The target is an Imm41 family immunity protein from Gammaproteobacteria (possibly one domain of it): MKLYEIERYSATHPDWEGSFSERLYEHNEWNIDAFWKLHKELADLAIWLKTYDEVDKQLFGKLLGIQKSVWMMVASHFNKNDTVLINGVTDEELQEFIERFDMVFLAISTGNILPESSFDLVNPLIKNNQD
The starting binder is an antibody Fv, with a heavy chain (HC) and a light chain (LC): VH: QVQLQESGPGLVAPSQSLSITCTVSGFSLTRYIVNWVRQPPGKGLEWLGMIIYNGSTRYNSALKSRLSISKDNSKSQVFLKMNSLHTDDTARYYCARLGGTGRFYWGQGTTVTVSS VL: DIVLTQSPASLSASVGETVTITCRASGNINNLLAWYQQKQGKSPQLLVYYANKLKDGVPSRFSGSGSGTQYSLKINSLQPDDFGSYYCQHVYDLVTFGGGTKLEIK

Computed backbone of the complex, before any changes:
């Protein structure tokens, strides 16, 4: 399975520019298109890992790093004493994107993949072709 | 502020069609699912159907033959049409966002009475 | 379609009592269950989502529990304002509501 969006999350990756990480940390922007690309790959990873009881240690470390990175920025945004403000979405939208973000990590760890139509906020890159 | 507001005809004769408009603000119809729900007087809530980001629709199987949901993304409007009305279709009609893991938003509802 | 069977259909209780309302799904809904309170003449108000998460501003005497096909709403130390109708709702793929429970003062 290709992990392009997960790997380019790192600032040392040659294609870091335009990644969700670069938009978030360098521009304080929750870039919706970049988020959905990363989310789609995480959702695909959850499907791919469904038949395995183990996760590669290096991949696990990358996943933890991504989760920590996003939550640190979000925590700063909602801290009234912090000067960091995430743009590109409203606070209400940001909370809904965070719920989608958290649910895909839960799907990776448990293999419990929910129908896309069960979410109010839908990833348009995820095919809704079947059940 | 997320808001949904229903606008409907109030009184409709049996055998005719019902048309209700849901006008939304504070969110984009290109990203969110909108649901239709009704409640007959003194009875429970009944889901009618949904429309998703790409215009695809899902319906309550018991009512599917009489329902049509559509939208106009540029006008921020979702439309419910129900054909072949019966007096049993008298209800308060809601549009709503009903996410399983997120925030839930209901319109105020609009009452439709089906009577001769 | 997944059917939600809510029980009891009606319930009488006194202020200060603890009550439990149940919701059974005909198939696994993976905790995608919400509980609503509805006062007569008003829109439904969300109490609980994702089976056990309390909506902001809802008193902590309300709690949701369950998994798979079996879910419950518990109301500790009933207050006068808690009387009304209660509905469960799932959103696993489609949406369905339970039949409702009318909670009345004894």
């Amino acid at each position: 399975m290709k992990l392009y969006e997960i790997e380019r999350y790192s600032a040392t990756h040659p294609d870091w520019e335009g990644s969700f990480s670069e938009r978030l940390y360098e521009h304080n922007e929750w870039n919706i298109d970049a988020f959905w690309k990363l989310h789609k790959e995480l959702a695909d990873l959850a499907i791919w890992l469904k038949t395995y009881d183990e996760v590669d240690k290096q991949l696990f470390g990358k996943l933890l790093g991504i989760q920590k990175s996003v939550w640190m920025m979000v925590a700063s945004h909602f801290n009234k004493n912090d000067t960091v403000l995430i743009n590109g979405v409203t606070d209400e939208e940001l909370q809904e994107f965070i719920e989608r973000f958290d649910m895909v990590f839960l799907a990776i760890s448990t293999g419990n993949i929910l129908p896309e139509s069960s979410f109010d906020l839908v990833n348009p890159l995820i095919k809704n072709n079947q059940d | 502020q997320v808001q949904l507001q229903e606008s409907g005809p109030g009184l409709v004769a049996p055998s005719q069609s019902l048309s209700i408009t849901c006008t939304v603000s504070g969110f984009s119809l290109t990203r969110y699912i909108v649901n239709w729900v009704r409640q007959p007087p003194g009875k429970g809530l009944e889901w009618l159907g949904m429309i998703i980001y790409n215009g695809s629709t899902r319906y309550n199987s018991a009512l599917k033959s009489r329902l049509s949901i559509s939208k106009d993304n540029s006008k921020s409007q979702v439309f419910l049409k129900m054909n072949s009305l019966h007096t049993d279709d008298t209800a308060r009609y809601y549009c709503a966002r009903l996410g399983g893991t997120g925030r839930f938003y209901w319109g105020q509802g609009t009452t439709v009475t089906v009577s001769s | 379609d997944i059917v939600l069977t809510q029980s009891p259909a009606s319930l009488s209780a006194s202020v200060g009592e603890t009550v439990t309302i149940t919701c059974r799904a005909s198939g696994n809904i993976n905790n995608l269950l919400a509980w609503y309170q509805q006062k007569q003449g008003k829109s439904p108000q969300l109490l609980v989502y994702y089976a056990n998460k309390l909506k902001d501003g809802v008193p902590s005497r309300f709690s949701g529990s369950g998994s798979g096909t079996q879910y419950s709403l518990k109301i500790n130390s009933l207050q006068p304002d808690d009387f009304g109708s209660y509905y469960c709702q799932h959103v696993y793929d489609l949406v369905t509501f339970g039949g409702g429970t009318k909670l009345e003062i004894k």

Numbering is sequential along each chain as shown, not an antibody scheme. Both the structures and the effects on binding described here came from prediction models; nothing was measured in a laboratory.

The site on the target combined a helical stretch, Glu92 to Arg100, with Ile32, Ser117, Ser118 and loop residues between Asn112 and Asp131. Much of it was acidic: Glu93, Glu96, Glu99, Asp120 and Asp131. In the starting model, HC Arg31 formed a salt bridge with target Glu93, and HC Arg97 formed salt bridges with Glu96 and Asp120. HC Tyr32 hydrogen-bonded to Glu96, and HC Arg103 to Gln95. The LC covered Leu114, Pro115 and the two serines. Each mutant below was compared with the baseline, meaning the best design up to that point.

The first mutant carried HC Thr57 to His, in CDR-H2. It was predicted to bind about as well as the baseline, which stayed as it was. Neither the old threonine nor the new histidine held a steady contact with the target, which fits the flat result.

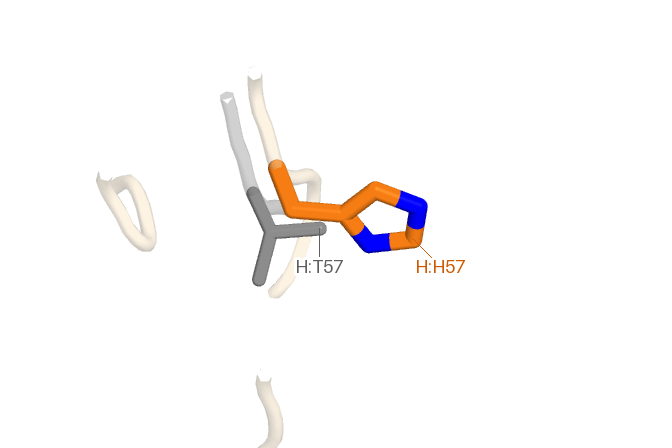
HC Thr57 to His in close-up, with the old side chain in gray and the new one in orange; no target residue is near enough to be drawn. Only one of the repeated predictions is pictured each time, with dashes for its possible hydrogen bonds; the description keeps to bonds found in a majority of the models.

Next came HC Tyr53 to His, also in CDR-H2. This mutant was a better predicted binder and became the new baseline. Tyr53 had rested against target Val122 and Pro124, and His53 touched the same two residues. Histidine is smaller and more polar, but the contacts alone don't explain the gain.

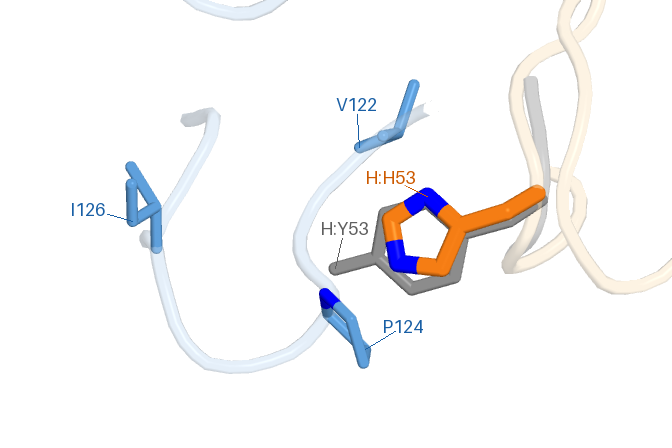
HC Tyr53 to His, with target residues Val122, Pro124 and Ile126.

In CDR-H1, HC Arg31 was changed to Asn. The change was computed to be unfavorable, so the baseline was kept. Arg31 had paired with target Glu93 and lain against Leu121; Asn31 kept only the backbone-to-backbone hydrogen bond with Val122. LC Tyr92 picked up a contact with Leu114. The likely reason for the loss is that asparagine has no positive charge to offer Glu93.

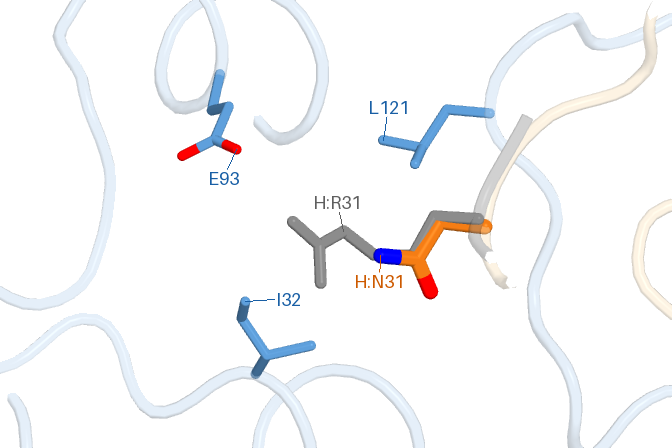
HC Arg31 to Asn, with target residues Ile32, Glu93 and Leu121.

A double mutant then combined HC Tyr32 to Phe, in CDR-H1, with HC Gly102 to Ala, in CDR-H3. Predicted binding was essentially unchanged, and the baseline stayed. Phe32 lost the hydrogen bond to target Glu96 but still covered Glu96, Asp120 and Leu121. Ala102 sat more firmly against Glu99, and HC Thr101 gained a hydrogen bond there, while LC Tyr50 let go of Met103. Gains may have offset losses, but the pair can't be separated.

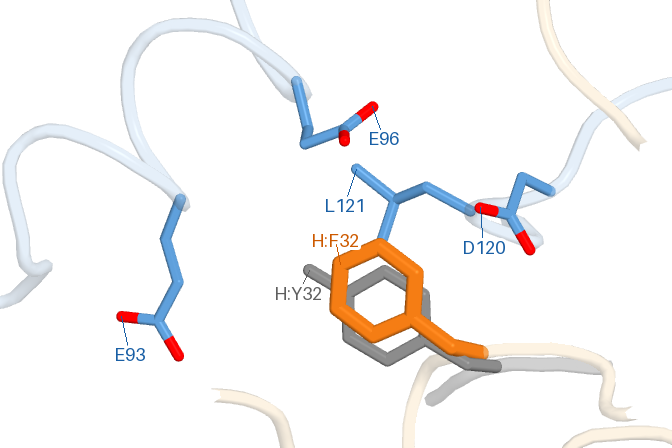
HC Tyr32 to Phe, with target residues Glu93, Glu96, Asp120 and Leu121.

HC Tyr32 was changed again, this time to His, together with HC Arg58 to Ile in CDR-H2. This mutant was predicted to impair binding severely and was dropped. The model could not place it reliably, so there are no new contacts to read. Tyr32 had supplied a large aromatic surface and a hydrogen bond to target Glu96, whereas Arg58 had only grazed Ser117 and Asp131. Either change, or both, could be responsible.

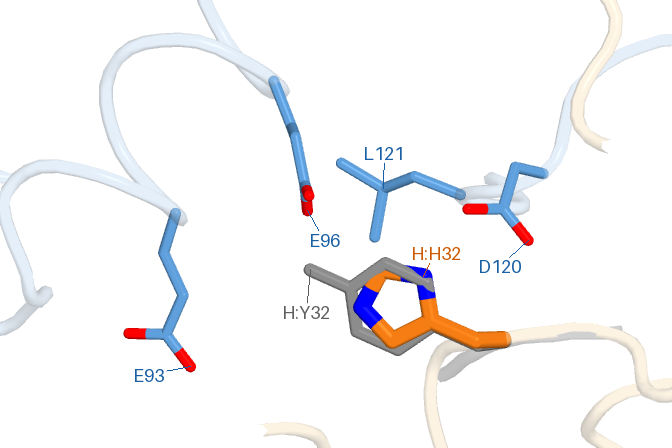
HC Tyr32 to His, laid onto the earlier design's pose, with target residues Glu93, Glu96, Asp120 and Leu121.

On the light chain, LC Tyr92 in CDR-L3 was changed to Leu. The result was a poorer predicted binder, and the baseline held. Leu92 still touched target Pro115, but its surroundings shifted: HC Ile33 swapped Ser117 for Asp120, LC Asn30 lost Leu114, and HC Thr101 lost Met103. LC Leu32 and LC Tyr50 gained contacts with Ser118 and Leu114. One plausible reason is that leucine lacks the broad aromatic face that suits a proline.

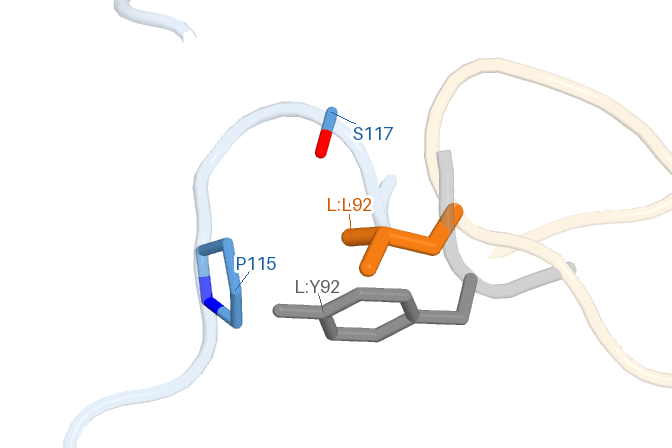
LC Tyr92 to Leu, with the old binder laid onto the new pose and target residues Pro115 and Ser117.

HC Gly100, in CDR-H3, was changed to Asn. The mutant came out level with the baseline in predicted binding, so nothing was carried forward. The backbone-to-backbone hydrogen bond with target Ser118 survived, and Asn100 added a contact with Phe119. HC Thr101 moved from Met103 to Glu99. Apparently a modest polar side chain could be tolerated here without being of much use.

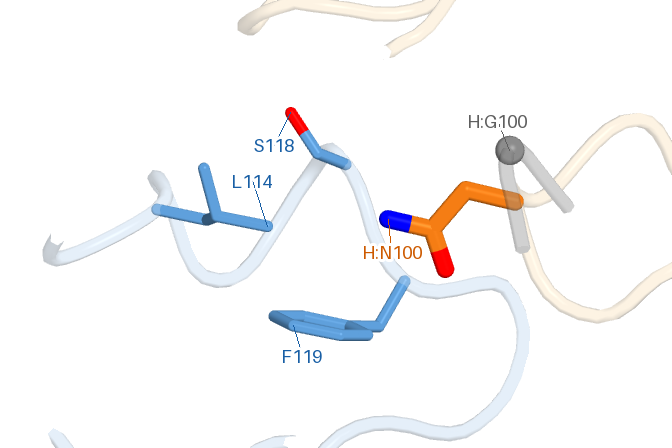
HC Gly100 to Asn, with target residues Leu114, Ser118 and Phe119.

Another double mutant paired HC Thr57 to Val with HC Arg97 to Leu, in CDR-H3. Together they were computed to be strongly unfavorable, and the baseline stayed. No trustworthy pose came out of the model. Thr57 had no steady contact to lose, while Arg97 had formed salt bridges with target Glu96 and Asp120. Loss of that charge is the natural suspect, though this mutant alone can't prove it.

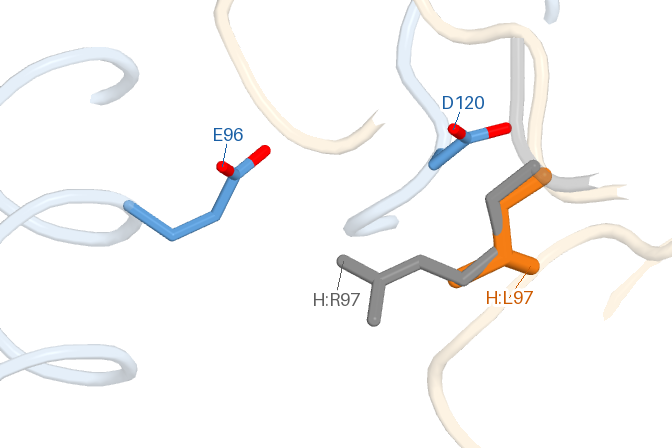
HC Arg97 to Leu, with target residues Glu96 and Asp120.

HC Thr57 to His then returned, now on the His53 baseline and alongside LC Tyr50 to His in CDR-L2. The pair was predicted to improve binding, and both changes were carried forward. HC His57 now made a backbone-to-backbone hydrogen bond with target Asp131. LC His50 gave up Met103 and only brushed Glu99, while HC Thr101 exchanged Met103 for Arg100 and LC Tyr92 reached Leu114. The HC change had been neutral alone on the earlier baseline, but the credit still can't be divided.

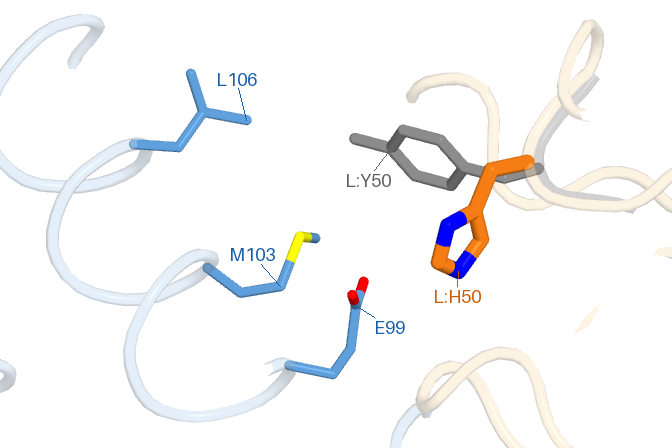
LC Tyr50 to His, with target residues Glu99, Met103 and Leu106.

HC Arg97 was next changed to Tyr, on its own. This was a far poorer predicted binder, and the baseline was retained. Again the model gave no dependable pose. The arginine had bridged target Glu96 and Asp120; tyrosine can hydrogen-bond but carries no positive charge to balance two acids, which probably accounts for the damage.

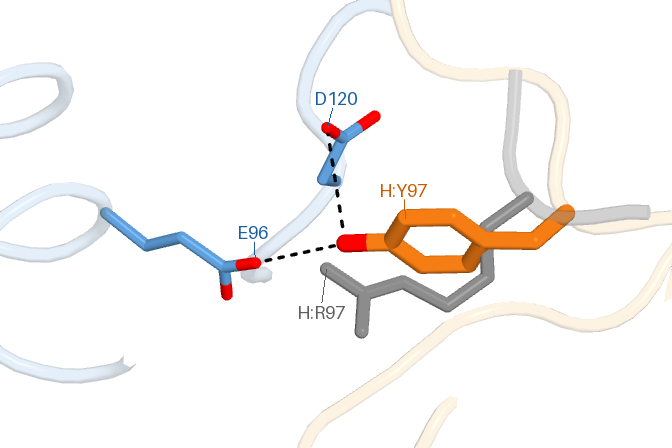
HC Arg97 to Tyr, with target residues Glu96 and Asp120.

In CDR-H2, HC Arg58 was changed to Tyr. Binding was predicted to be impaired, and the change was not kept. Arg58 had lain along target Gln130 and Asp131. Tyr58 still touched Gln130, and its side chain hydrogen-bonded to Asp131, including that residue's backbone. More hydrogen bonds did not mean a better design; the missing positive charge beside an aspartate may be why.

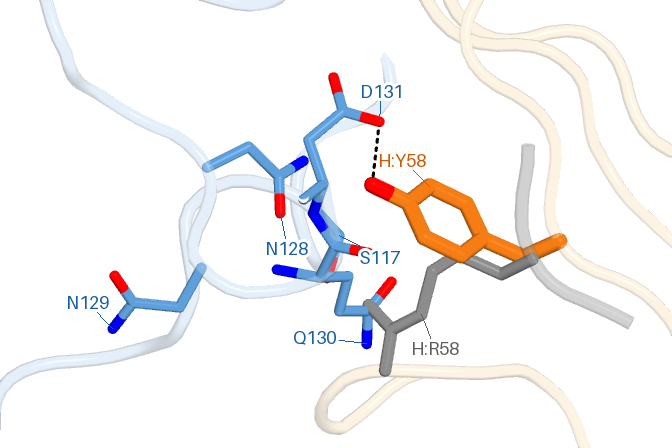
HC Arg58 to Tyr, with target residues Ser117, Asn128, Asn129, Gln130 and Asp131.

LC Leu32, in CDR-L1, was changed to Phe. The change was computed to be unfavorable, leaving the baseline in place. Phe32 kept target Leu114 and added Met103, and HC Arg103 gained a salt bridge with Glu99. Against that, LC Asn30 lost Leu114, LC Val91 lost Ser118, and HC Thr101 lost Arg100. The bulkier ring may have disturbed its neighbors.

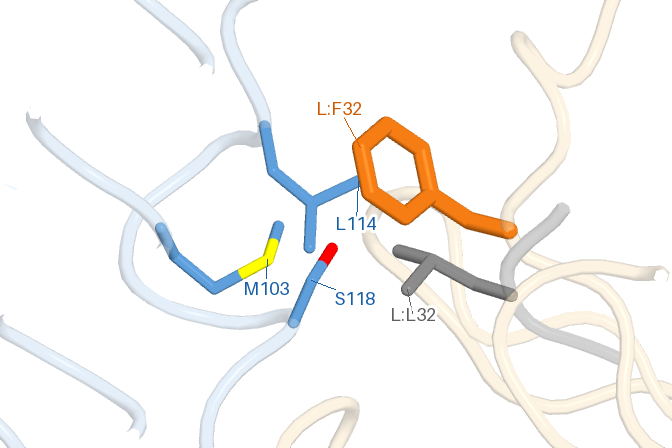
LC Leu32 to Phe, with target residues Met103, Leu114 and Ser118.

LC Asp93, in CDR-L3, was changed to Tyr. The mutant was a poorer predicted binder and was set aside. Tyr93 kept its contact with target Pro115 and the hydrogen bonds from its backbone to Ser117 and Ser118, but the aspartate side chain's own bond to Ser117 was gone. HC Arg58 gained a bond to Ser117, and LC Tyr92 lost Leu114. Losing that small polar group probably mattered, even though the aspartate had started out near the like-charged Asp131.

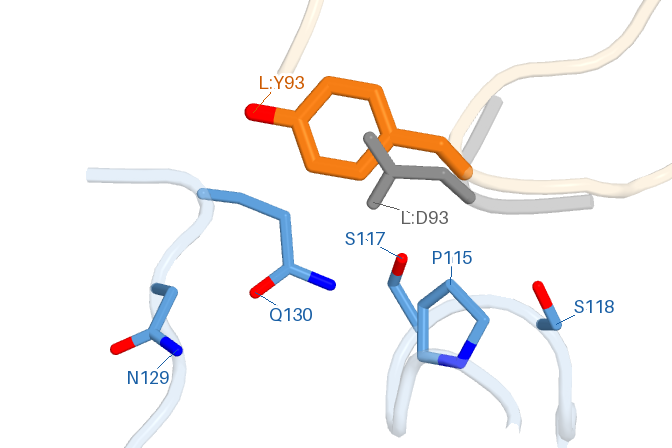
LC Asp93 to Tyr, with target residues Pro115, Ser117, Ser118, Asn129 and Gln130.

HC Gly100 came up again, this time changed to Arg. Binding was predicted to suffer badly, and the baseline stayed. Arg100 pressed against target Met103 and Phe119, but the backbone bond to Ser118 disappeared, along with HC Thr101's contact with Arg100 of the target and LC Val91's with Ser118. HC Arg58 gained a salt bridge with Asp131, which did not rescue the design. The side chain was probably too large for this spot.

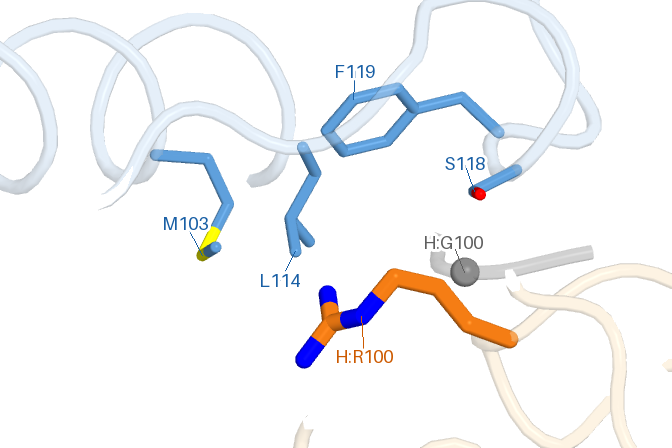
HC Gly100 to Arg, with target residues Met103, Leu114, Ser118 and Phe119.

HC Arg103, in CDR-H3, was changed to Ser. This too was computed to be strongly unfavorable, and it was rejected. Arg103 had hydrogen-bonded to target Gln95 and lain against Gln95 and Glu96; Ser103 managed only a hydrogen bond to Glu96. HC Gly100 also lost its bond to Ser118, and HC Thr101 its contact with Arg100. Serine is likely too short, and lacks the charge, to replace arginine beside this acidic helix.

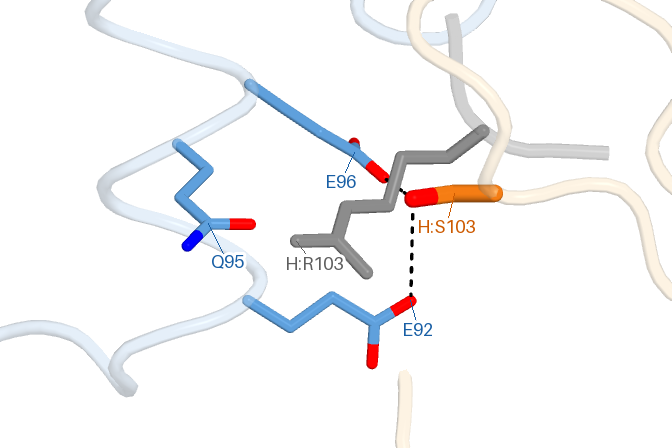
HC Arg103 to Ser, with target residues Glu92, Gln95 and Glu96.

HC Ile52, in CDR-H2, was changed to Phe. This mutant was predicted to improve binding and replaced the baseline. Ile52 had only just reached target Asn128, whereas Phe52 lay against both Ser117 and Asn128. The larger aromatic side chain probably filled space that isoleucine left open.

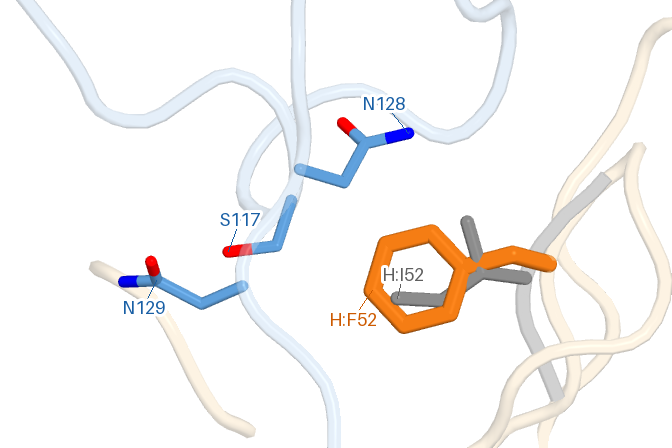
HC Ile52 to Phe, with target residues Ser117, Asn128 and Asn129.

That last mutant was the overall best, predicted to bind far better than the starting design. It carried HC Ile52 to Phe, Tyr53 to His and Thr57 to His, plus LC Tyr50 to His: VH: QVQLQESGPGLVAPSQSLSITCTVSGFSLTRYIVNWVRQPPGKGLEWLGMIFHNGSHRYNSALKSRLSISKDNSKSQVFLKMNSLHTDDTARYYCARLGGTGRFYWGQGTTVTVSS VL: DIVLTQSPASLSASVGETVTITCRASGNINNLLAWYQQKQGKSPQLLVYHANKLKDGVPSRFSGSGSGTQYSLKINSLQPDDFGSYYCQHVYDLVTFGGGTKLEIK

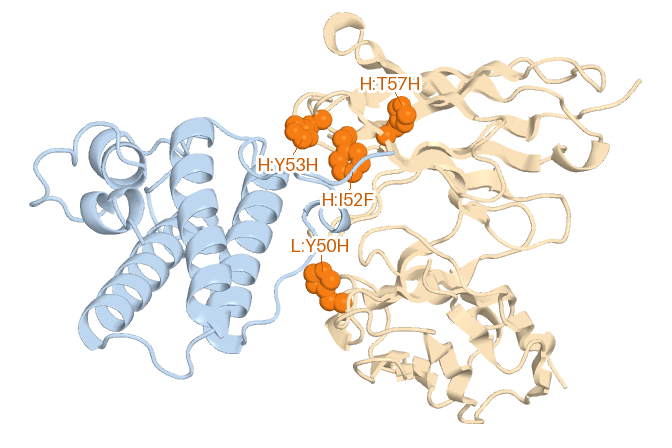
The whole final complex, with the target in pale blue, the binder in pale orange, and the side chains that differ from the start shown as orange spheres.

Taken together, the predictions favor a binder that meets this target's acids with arginines. HC Arg97, facing Glu96 and Asp120, looked least replaceable: tyrosine alone was heavily penalized, and leucine failed in a pair. HC Arg103, along Gln95 and Glu96, should keep its length and charge, and HC Arg31 is favored opposite Glu93. HC Arg58 is preferred near Asp131, where even a hydrogen-bonding tyrosine fell short.

HC position 32 seems to want a large aromatic side chain over Glu96, Asp120 and Leu121. Phenylalanine was tolerated alongside another change, while histidine appeared only in a failed pair, so that lesson is tentative. HC position 100 should stay small, since asparagine was neutral and arginine was very costly. In CDR-H2, phenylalanine at 52 and histidine at 53 are favored, the latter without a clear reason. Histidine at HC 57 and LC 50 helped as a pair, with the share of each unknown.

On the light chain, the predictions favor keeping Tyr92 against Pro115, Leu32 against Leu114, and Asp93 beside Ser117. The things to avoid are removing positive charge near the acids, forcing bulk in at HC 100 or LC 32, and judging a change by its count of new contacts, because several mutants gained some and were still predicted to bind worse.